Designing a minibinder against a Fusobacterium YadA-like membrane anchor

The surface this binder covers is a sheet of beta strands, where valine, leucine and alanine side chains lie alongside a few polar ones. It belongs to the trimeric autotransporter adhesin YadA-like C-terminal membrane anchor domain-containing protein of Fusobacterium. Every structure and binding outcome here is computed from modeled complexes, not measured.

The target sequence is: MKNKSVLEEHNQKIVKNESEIGELRTNVENNYYTKEDTYSKVEVNTQLETKVDKKEFHDYQNDVKKEMETSKSELRTEVNTQLDTKVDKKEFYDYQNDVKKDIENTKSELRHVGSLSAALSGLHPMQYDKNNPNQVMASLGSYKDKQAVAVGLTHYFKENLMMTGGIALADDKKVKTMASLGITYKFGKGGESSEDEDLKKMVQAQAQEIQEMKEQLRVLMSK

The starting binder, a helical chain of 88 residues, is: SSSSIEEYREEFEELIEEFEEFADEAEELDSEEIKQFAKELLEVAKPLYELVKDNETYLRLALRAFREVLKFMRDRVREYKRRKRRRS

Here is the predicted structure of the unmutated complex.
Amino acid sequence: MKNKSVLEEHNQKIVKNESEIGELRTNVENNYYTKEDTYSKVEVNTQLETKVDKKEFHDYQNDVKKEMETSKSELRTEVNTQLDTKVDKKEFYDYQNDVKKDIENTKSELRHVGSLSAALSGLHPMQYDKNNPNQVMASLGSYKDKQAVAVGLTHYFKENLMMTGGIALADDKKVKTMASLGITYKFGKGGESSEDEDLKKMVQAQAQEIQEMKEQLRVLMSK
Amino acid sequence: SSSSIEEYREEFEELIEEFEEFADEAEELDSEEIKQFAKELLEVAKPLYELVKDNETYLRLALRAFREVLKFMRDRVREYKRRKRRRS
């Protein structure tokens, strides 16, 4: 009868729909996200409120970069201005070392003056001897760590008139010299009154001999 | 150092011998002043050597001083002989 055939047709349509619903369900499950896997409108808006616009952030970054470059330039200028009021450390320490060396050299030279002077002061004439008017003298001098040797001459023109000359040597990095010339009158018995010109000539001759000795010793050079 | 001082001693002893030779040469001159000075230099050099021979610095300085004195004296003798030849 017609009602049985209509029921079978509907049953086939039900089975087909169930199959298509199953396929749709599977397609949705495999190719679509669930609500649990997606953000809500509220969740998205909440996240966006924690964000800043990319253009605003980029503009701010550029502004900060410009301010930093300006600050660097100003600092560099200030530092360079301050540095121009300063002496370079190496130049200062090199200057200090040069001054120390000059001081040590000056001390050494003063000590040589001491030893040379001590050597010359040790040259002592012996008493007059009519038969031996010339005398040769030698002496040693010392002052602190410096040493010197001196040689000298004495000439008696007469019992109450004599002349002395000497030269001293010291040795450090180069030869150092000192010279002296002296005249001694002995008062009390009277000498011949008109011998001043003879004395002047003799002093000049002795001075010439001393200068010649000093010149020869200077040829010894720095060592 | 100690080897240097021994070298200076030898040099000074040789210098004393050179002074002795100079004094002998000076005996041939007709200048009593030069003869006497040569002898007096020798008479000073010997005791000075004994005083300084154990100190390297004094020995070195004394050696330099007396070597220059001997050189100066030889130059003066050479000039003395030259002047005397011109006068004759």

The binder meets the sheet with its second and third helices, and residues numbered above 88 always belong to the target. Each mutant is made from, and compared with, the best design so far, called the template.

If the template acquires Y58M, which way does binding move? Downward, the model predicts. In helix 3, the binder's Tyr58 rests against the target's Leu140 and Gln147 and hydrogen-bonds to the backbone of Gly141. Methionine has neither ring nor hydroxyl, which may be why this mutant cannot be placed reliably on the target.

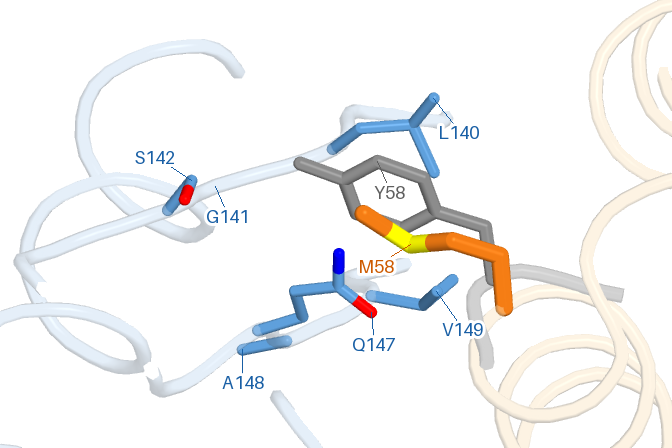
Y58M near target Leu140, Gly141 and Gln147, with the old side chain gray, the new one orange and target residues blue. Dashes in these pictures mark polar contacts in a single prediction; only those that persist from model to model count as bonds in the text.

Can E40G be ordered without fear of losing binding? Yes, binding is predicted to improve. Glu40 in helix 2 lies against the target's Val136, which glycine hardly reaches, while binder Val44 gains contact with Ala138 and Leu48 with Leu140. Removing a charged side chain from a nonpolar patch may let the helix settle better. E40G joins the template.

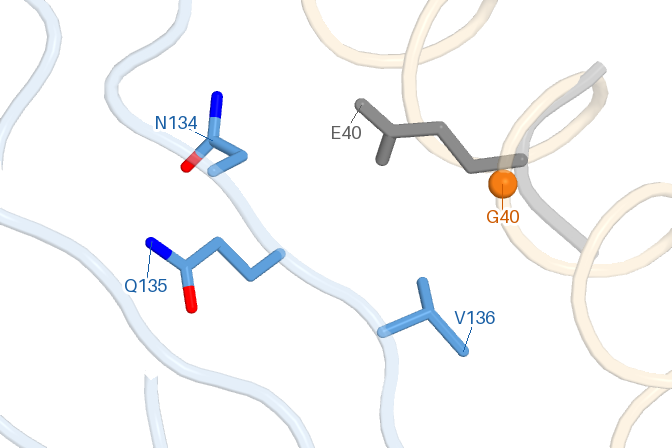
E40G beside target Asn134, Gln135 and Val136.

Does A62K do anything to binding? Yes, it is predicted to weaken it greatly. The binder's Ala62 only grazes the target's Val149, and with lysine no dependable bound arrangement emerges. A long, charged side chain probably fits poorly over this nonpolar part of the sheet.

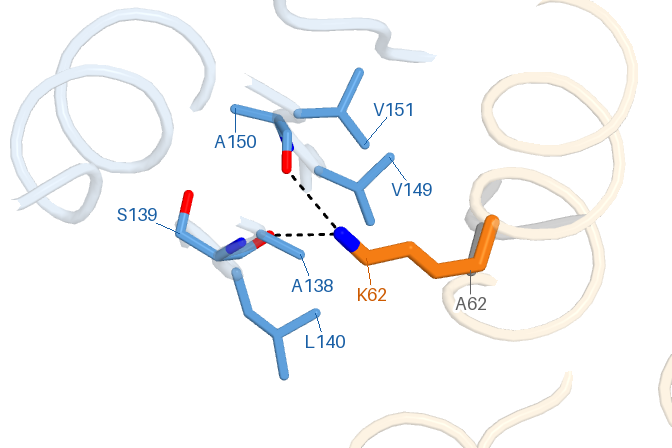
A62K with target Ala138, Leu140, Val149 and Val151.

Is E33T/V52I/Y58F/L61M positive, negative or null for affinity? Negative, by prediction. Phe58 keeps the ring against the target's Leu140 and Gln147 and adds Val149, but cannot hydrogen-bond to Gly141, and binder Thr57 loses its bond to Gln147. Thr33 and Ile52 keep their predecessors' contacts, Met61 adds Gln147, and binder Gln36 and Val69 gain packing. The lost hydrogen bonds may outweigh these gains, though no single edit can be blamed.

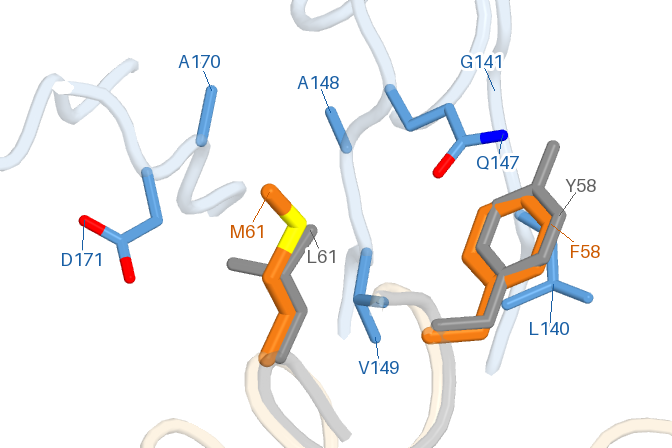
L61M and Y58F among target Leu140, Gly141, Gln147 and Val149, with the old binder laid onto the new pose.

Suppose the template takes E33T alone: where does binding go? Upward, in the model. Both glutamate and threonine only brush the target's Asn134, so local contacts do not explain the gain, although binder Leu41 now meets Val136. The edit is kept, and its result suggests that the previous mutant's trouble lies in its other edits.

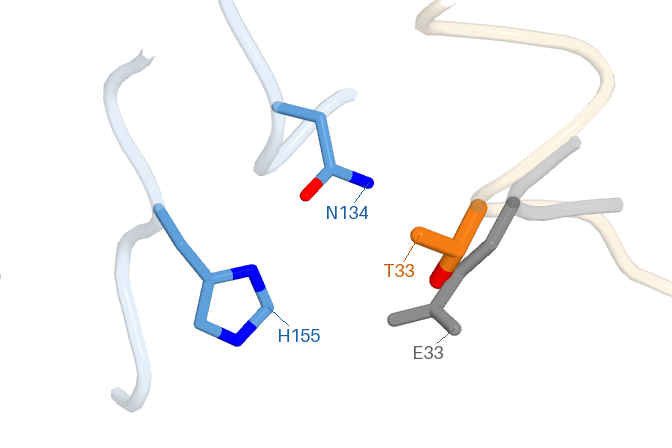
E33T near target Asn134 and His155.

Is V44A/L48Q/R60N safe to order? No, predicted binding drops. Ala44 keeps the target's Val136 but loses Ala138, and polar Gln48 skims the sheet where leucine rests on Leu140. Asn60 gives up the salt bridge to Asp171, and binder Arg64 loses its bridge too. Thinner packing and lost charge pairing could both contribute.

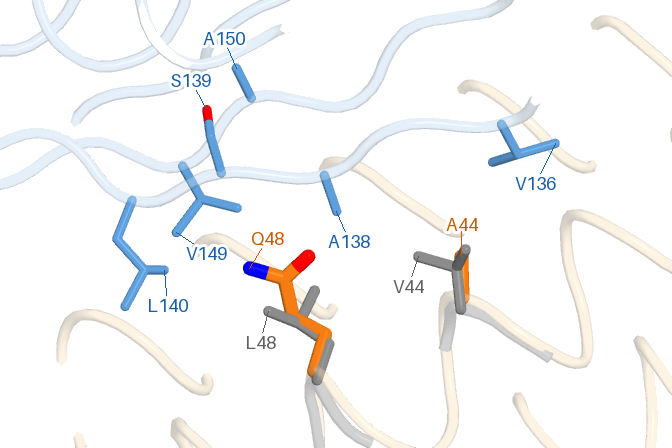
L48Q and V44A over target Val136, Ala138 and Leu140, with the old binder superimposed on the new pose.

Does Q36S/F37N/R60K affect binding? Yes, modeled binding weakens sharply. The binder's Gln36 hydrogen-bonds to the target's Asn132, Asn134 and the backbone of Asn131, whereas the shorter serine reaches only Asn134. Asn37 largely loses the ring's packing against Asn134 and Leu153. The salt bridges from positions 60 and 64 to Asp171 vanish, as does Ala65's contact with Leu169, so the losses span both helices.

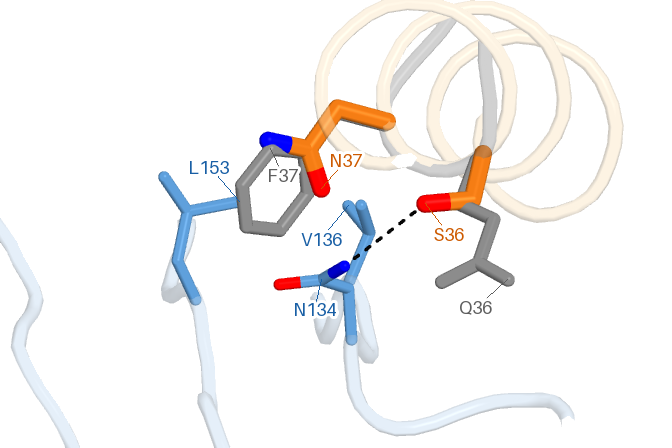
F37N and Q36S near target Asn134, Val136 and Leu153, with the old binder laid onto the new pose.

How does F37M/Y58L/R64E rate for affinity? Strongly negative, as computed. The edits remove the rings lying on the target's Leu153 and Leu140 and replace an arginine paired with Asp171 by a like-charged glutamate. Any of these could hurt, but the modeled complex is too uncertain to reveal new contacts.

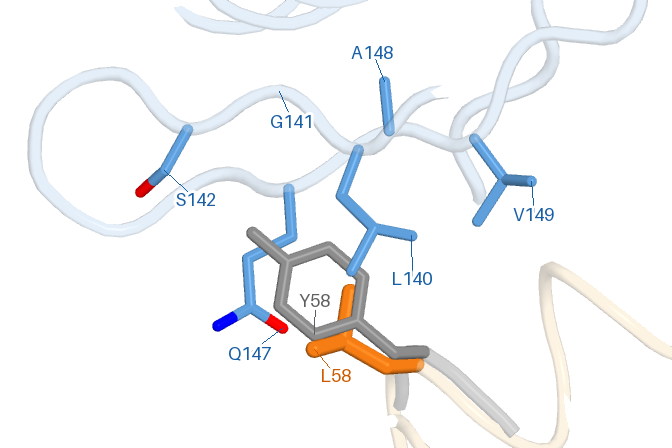
Y58L with target Leu140, Gly141 and Gln147.

If the template acquires V52L/L61V/F66M, which way does binding move? Far downward, the model predicts. Leu52 still touches the target's Leu140, but Val61 loses Ala170, and Met66 scarcely reaches Val151, where phenylalanine sits. Binder Leu48 also leaves Leu140, and Thr57 loses its hydrogen bond to Gln147. Helix 3 plausibly needs the fuller shapes of leucine and phenylalanine, though the edits are not tested separately.

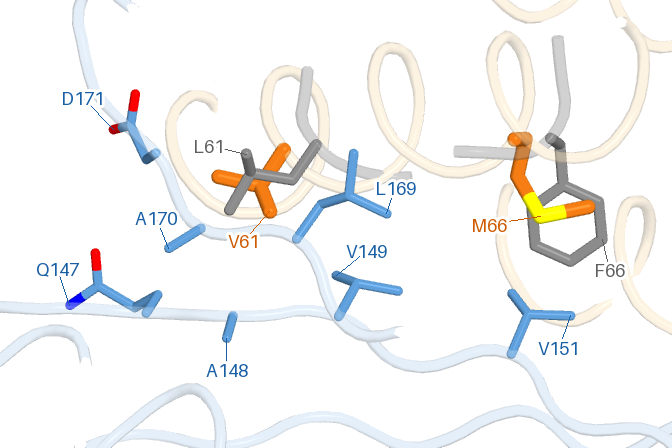
L61V and F66M over target Val149, Val151, Ala170 and Asp171.

Can F37G/L41W/A65Y be ordered without losing binding? No, binding is expected to fall. Trp41 adds the target's Val151 to its Val136 contact, and Tyr65 spreads beyond Leu169 to Val149, Ala150 and Val151, hydrogen-bonding to the backbone of Ile167. Gly37, however, loses Asn134 and Leu153, and binder Gln36, Ala62 and Arg64 also shed contacts. The added bulk apparently fails to repay those losses, and may cause some of them.

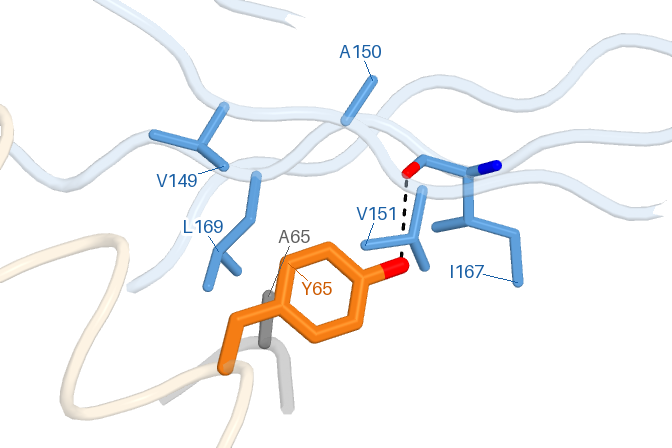
A65Y with target Val149, Val151, Ile167 and Leu169.

Does E32L/F37W/E68Q/R78E do anything to binding? Yes, it strengthens predicted binding. Trp37 retains the packing against the target's Asn134 and Leu153 and adds a hydrogen bond to the backbone of Thr154, which a phenylalanine ring cannot donate. Leu32 finds Pro133 where glutamate has no stable partner, and binder Thr33 now bonds to Asn134, though Leu41 leaves Val136. Gln68 only grazes Ile167, and position 78 stays off the target. The helix 2 edits seem the likeliest contributors, and all four enter the template.

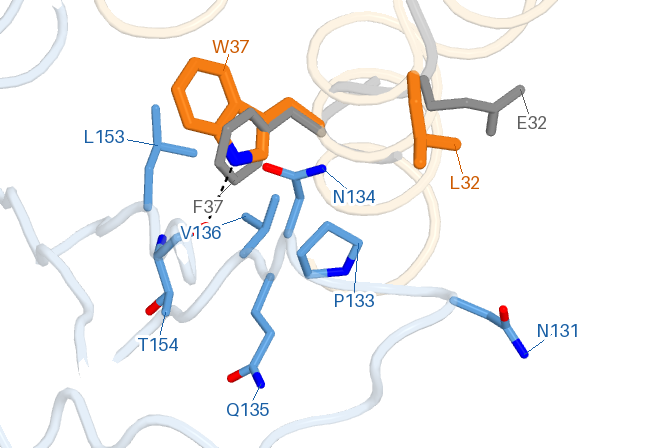
F37W and E32L near target Pro133, Asn134, Leu153 and Thr154, with the old binder superimposed on the new pose.

Is E13R positive, negative or null for affinity? Essentially null, by prediction. Position 13 lies in the binder's first helix and makes no lasting target contact with either charge. The template keeps glutamate.

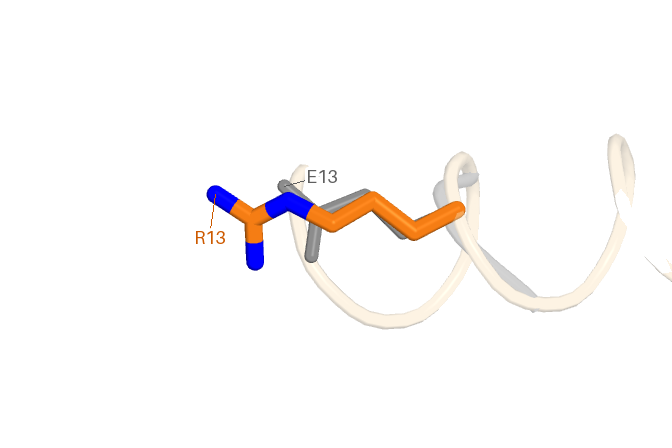
E13R, with no target residue close enough to draw.

With L48M in the template, where would binding go? It stays about flat in the model. Methionine keeps leucine's contact with the target's Leu140 and adds Ala138 and Ser139. The wider reach brings no evident benefit, perhaps because a flexible chain costs more to hold still, and Leu48 stays.

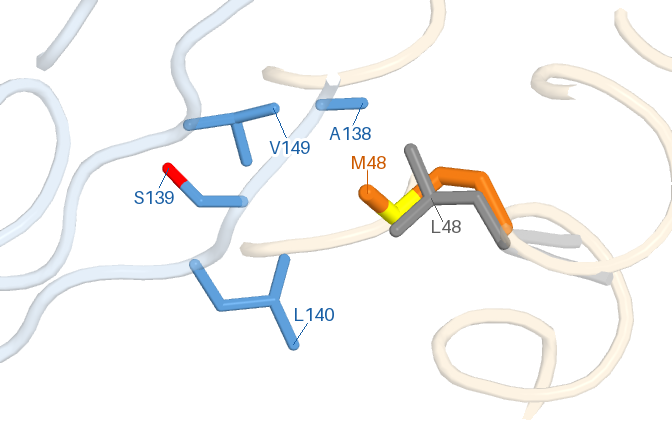
L48M beside target Ala138, Ser139 and Leu140.

Is T33L/L48T/Q68M/R83Y safe to order? Yes, binding is expected to hold roughly steady. Leu33 trades a hydrogen bond to the target's Asn134 for added contact with His155, and Met68 settles against Ile167 and Leu169, where glutamine only brushes Ile167. Thr48 loses Leu140, and position 83 remains out of contact. Gains and losses may cancel, and the template is unchanged.

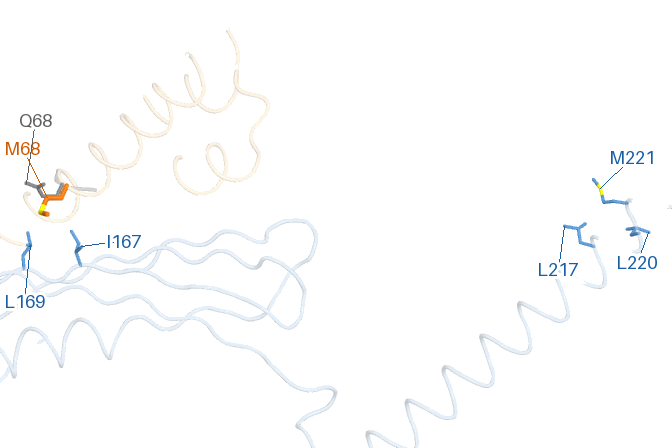
Q68M with target Ile167, Leu169 and Met221.

Does R64A/M73L/D75G affect binding? Yes, modeled binding strengthens. Ala64 surrenders arginine's salt bridge to the target's Asp171 and its contact with Val175, and just grazes Leu169. Position 73 still hardly reaches Leu153, and position 75 stays off the target. Binder Gln36 gains a hydrogen bond to the backbone of Asn131, but the edited positions' contacts do not explain the improvement. All three edits are kept, so the Arg64 bridge appears dispensable while Arg60 pairs with Asp171.

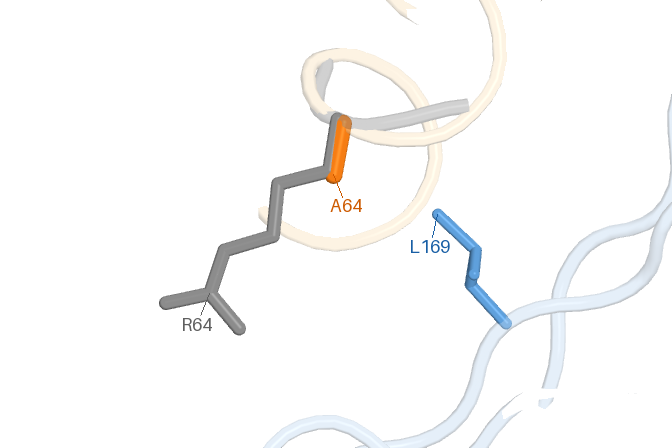
R64A near target Leu169, with the old binder laid onto the new pose.

How does L48M rate on this updated template? About null again for predicted affinity. Methionine once more adds the target's Ala138 and Ser139 to Leu140, suggesting that either nonpolar side chain serves here. Leucine is retained.

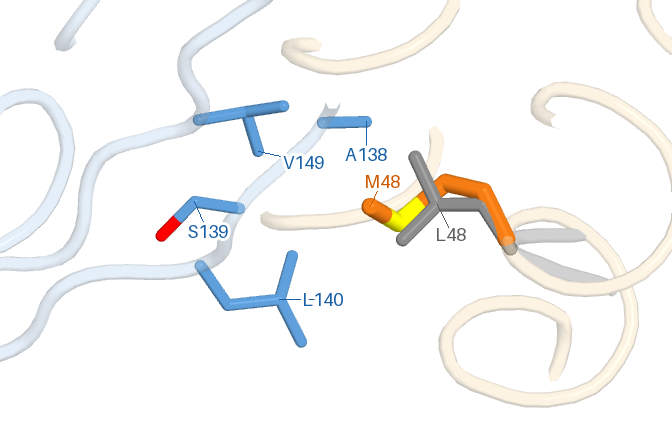
L48M over target Ala138, Ser139, Leu140 and Val149.

The best design overall carries E32L/E33T/F37W/E40G/R64A/E68Q/M73L/D75G/R78E. It is predicted to bind far better than the starting binder, with a confidently modeled interface.

Its sequence is: SSSSIEEYREEFEELIEEFEEFADEAEELDSLTIKQWAKGLLEVAKPLYELVKDNETYLRLALAAFRQVLKFLRGRVEEYKRRKRRRS

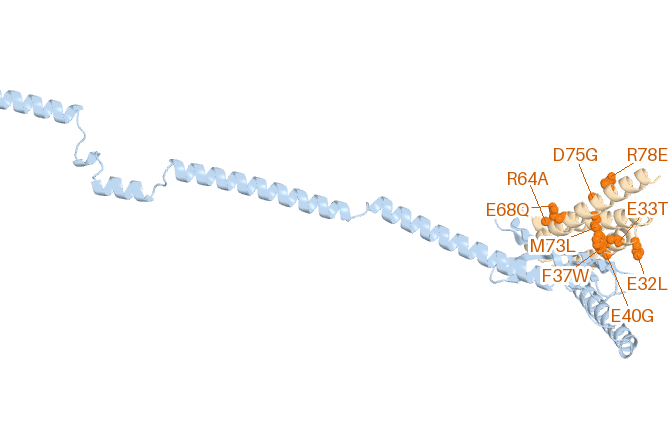
The whole final complex, with the target pale blue, the binder pale orange and side chains that differ from the start as orange spheres.

Against this target, the predictions favor a nonpolar face laid across the sheet and secured by polar contacts. On binder helix 2, they favor an aromatic residue at 37 against the target's Leu153, with tryptophan also bonding to the backbone. Gln36 and Thr33 supply hydrogen bonds around Asn134, and Leu32 covers Pro133. Glycine is preferred to glutamate at 40, while Val44, leucine or methionine at 48, and Val52 cover the target's Val136, Ala138 and Leu140.

On helix 3, they favor Tyr58 with both ring and hydroxyl, Arg60 opposite the target's Asp171, Leu61 and a small Ala62 over Val149, and Phe66 on Val151. They disfavor lysine at 62 and methionine at 58. Combined edits also warn, less directly, against removing the rings at 37 and 66 or shortening the side chains at 36, 44, 60 and 61, and against adding bulk at the expense of existing hydrogen bonds.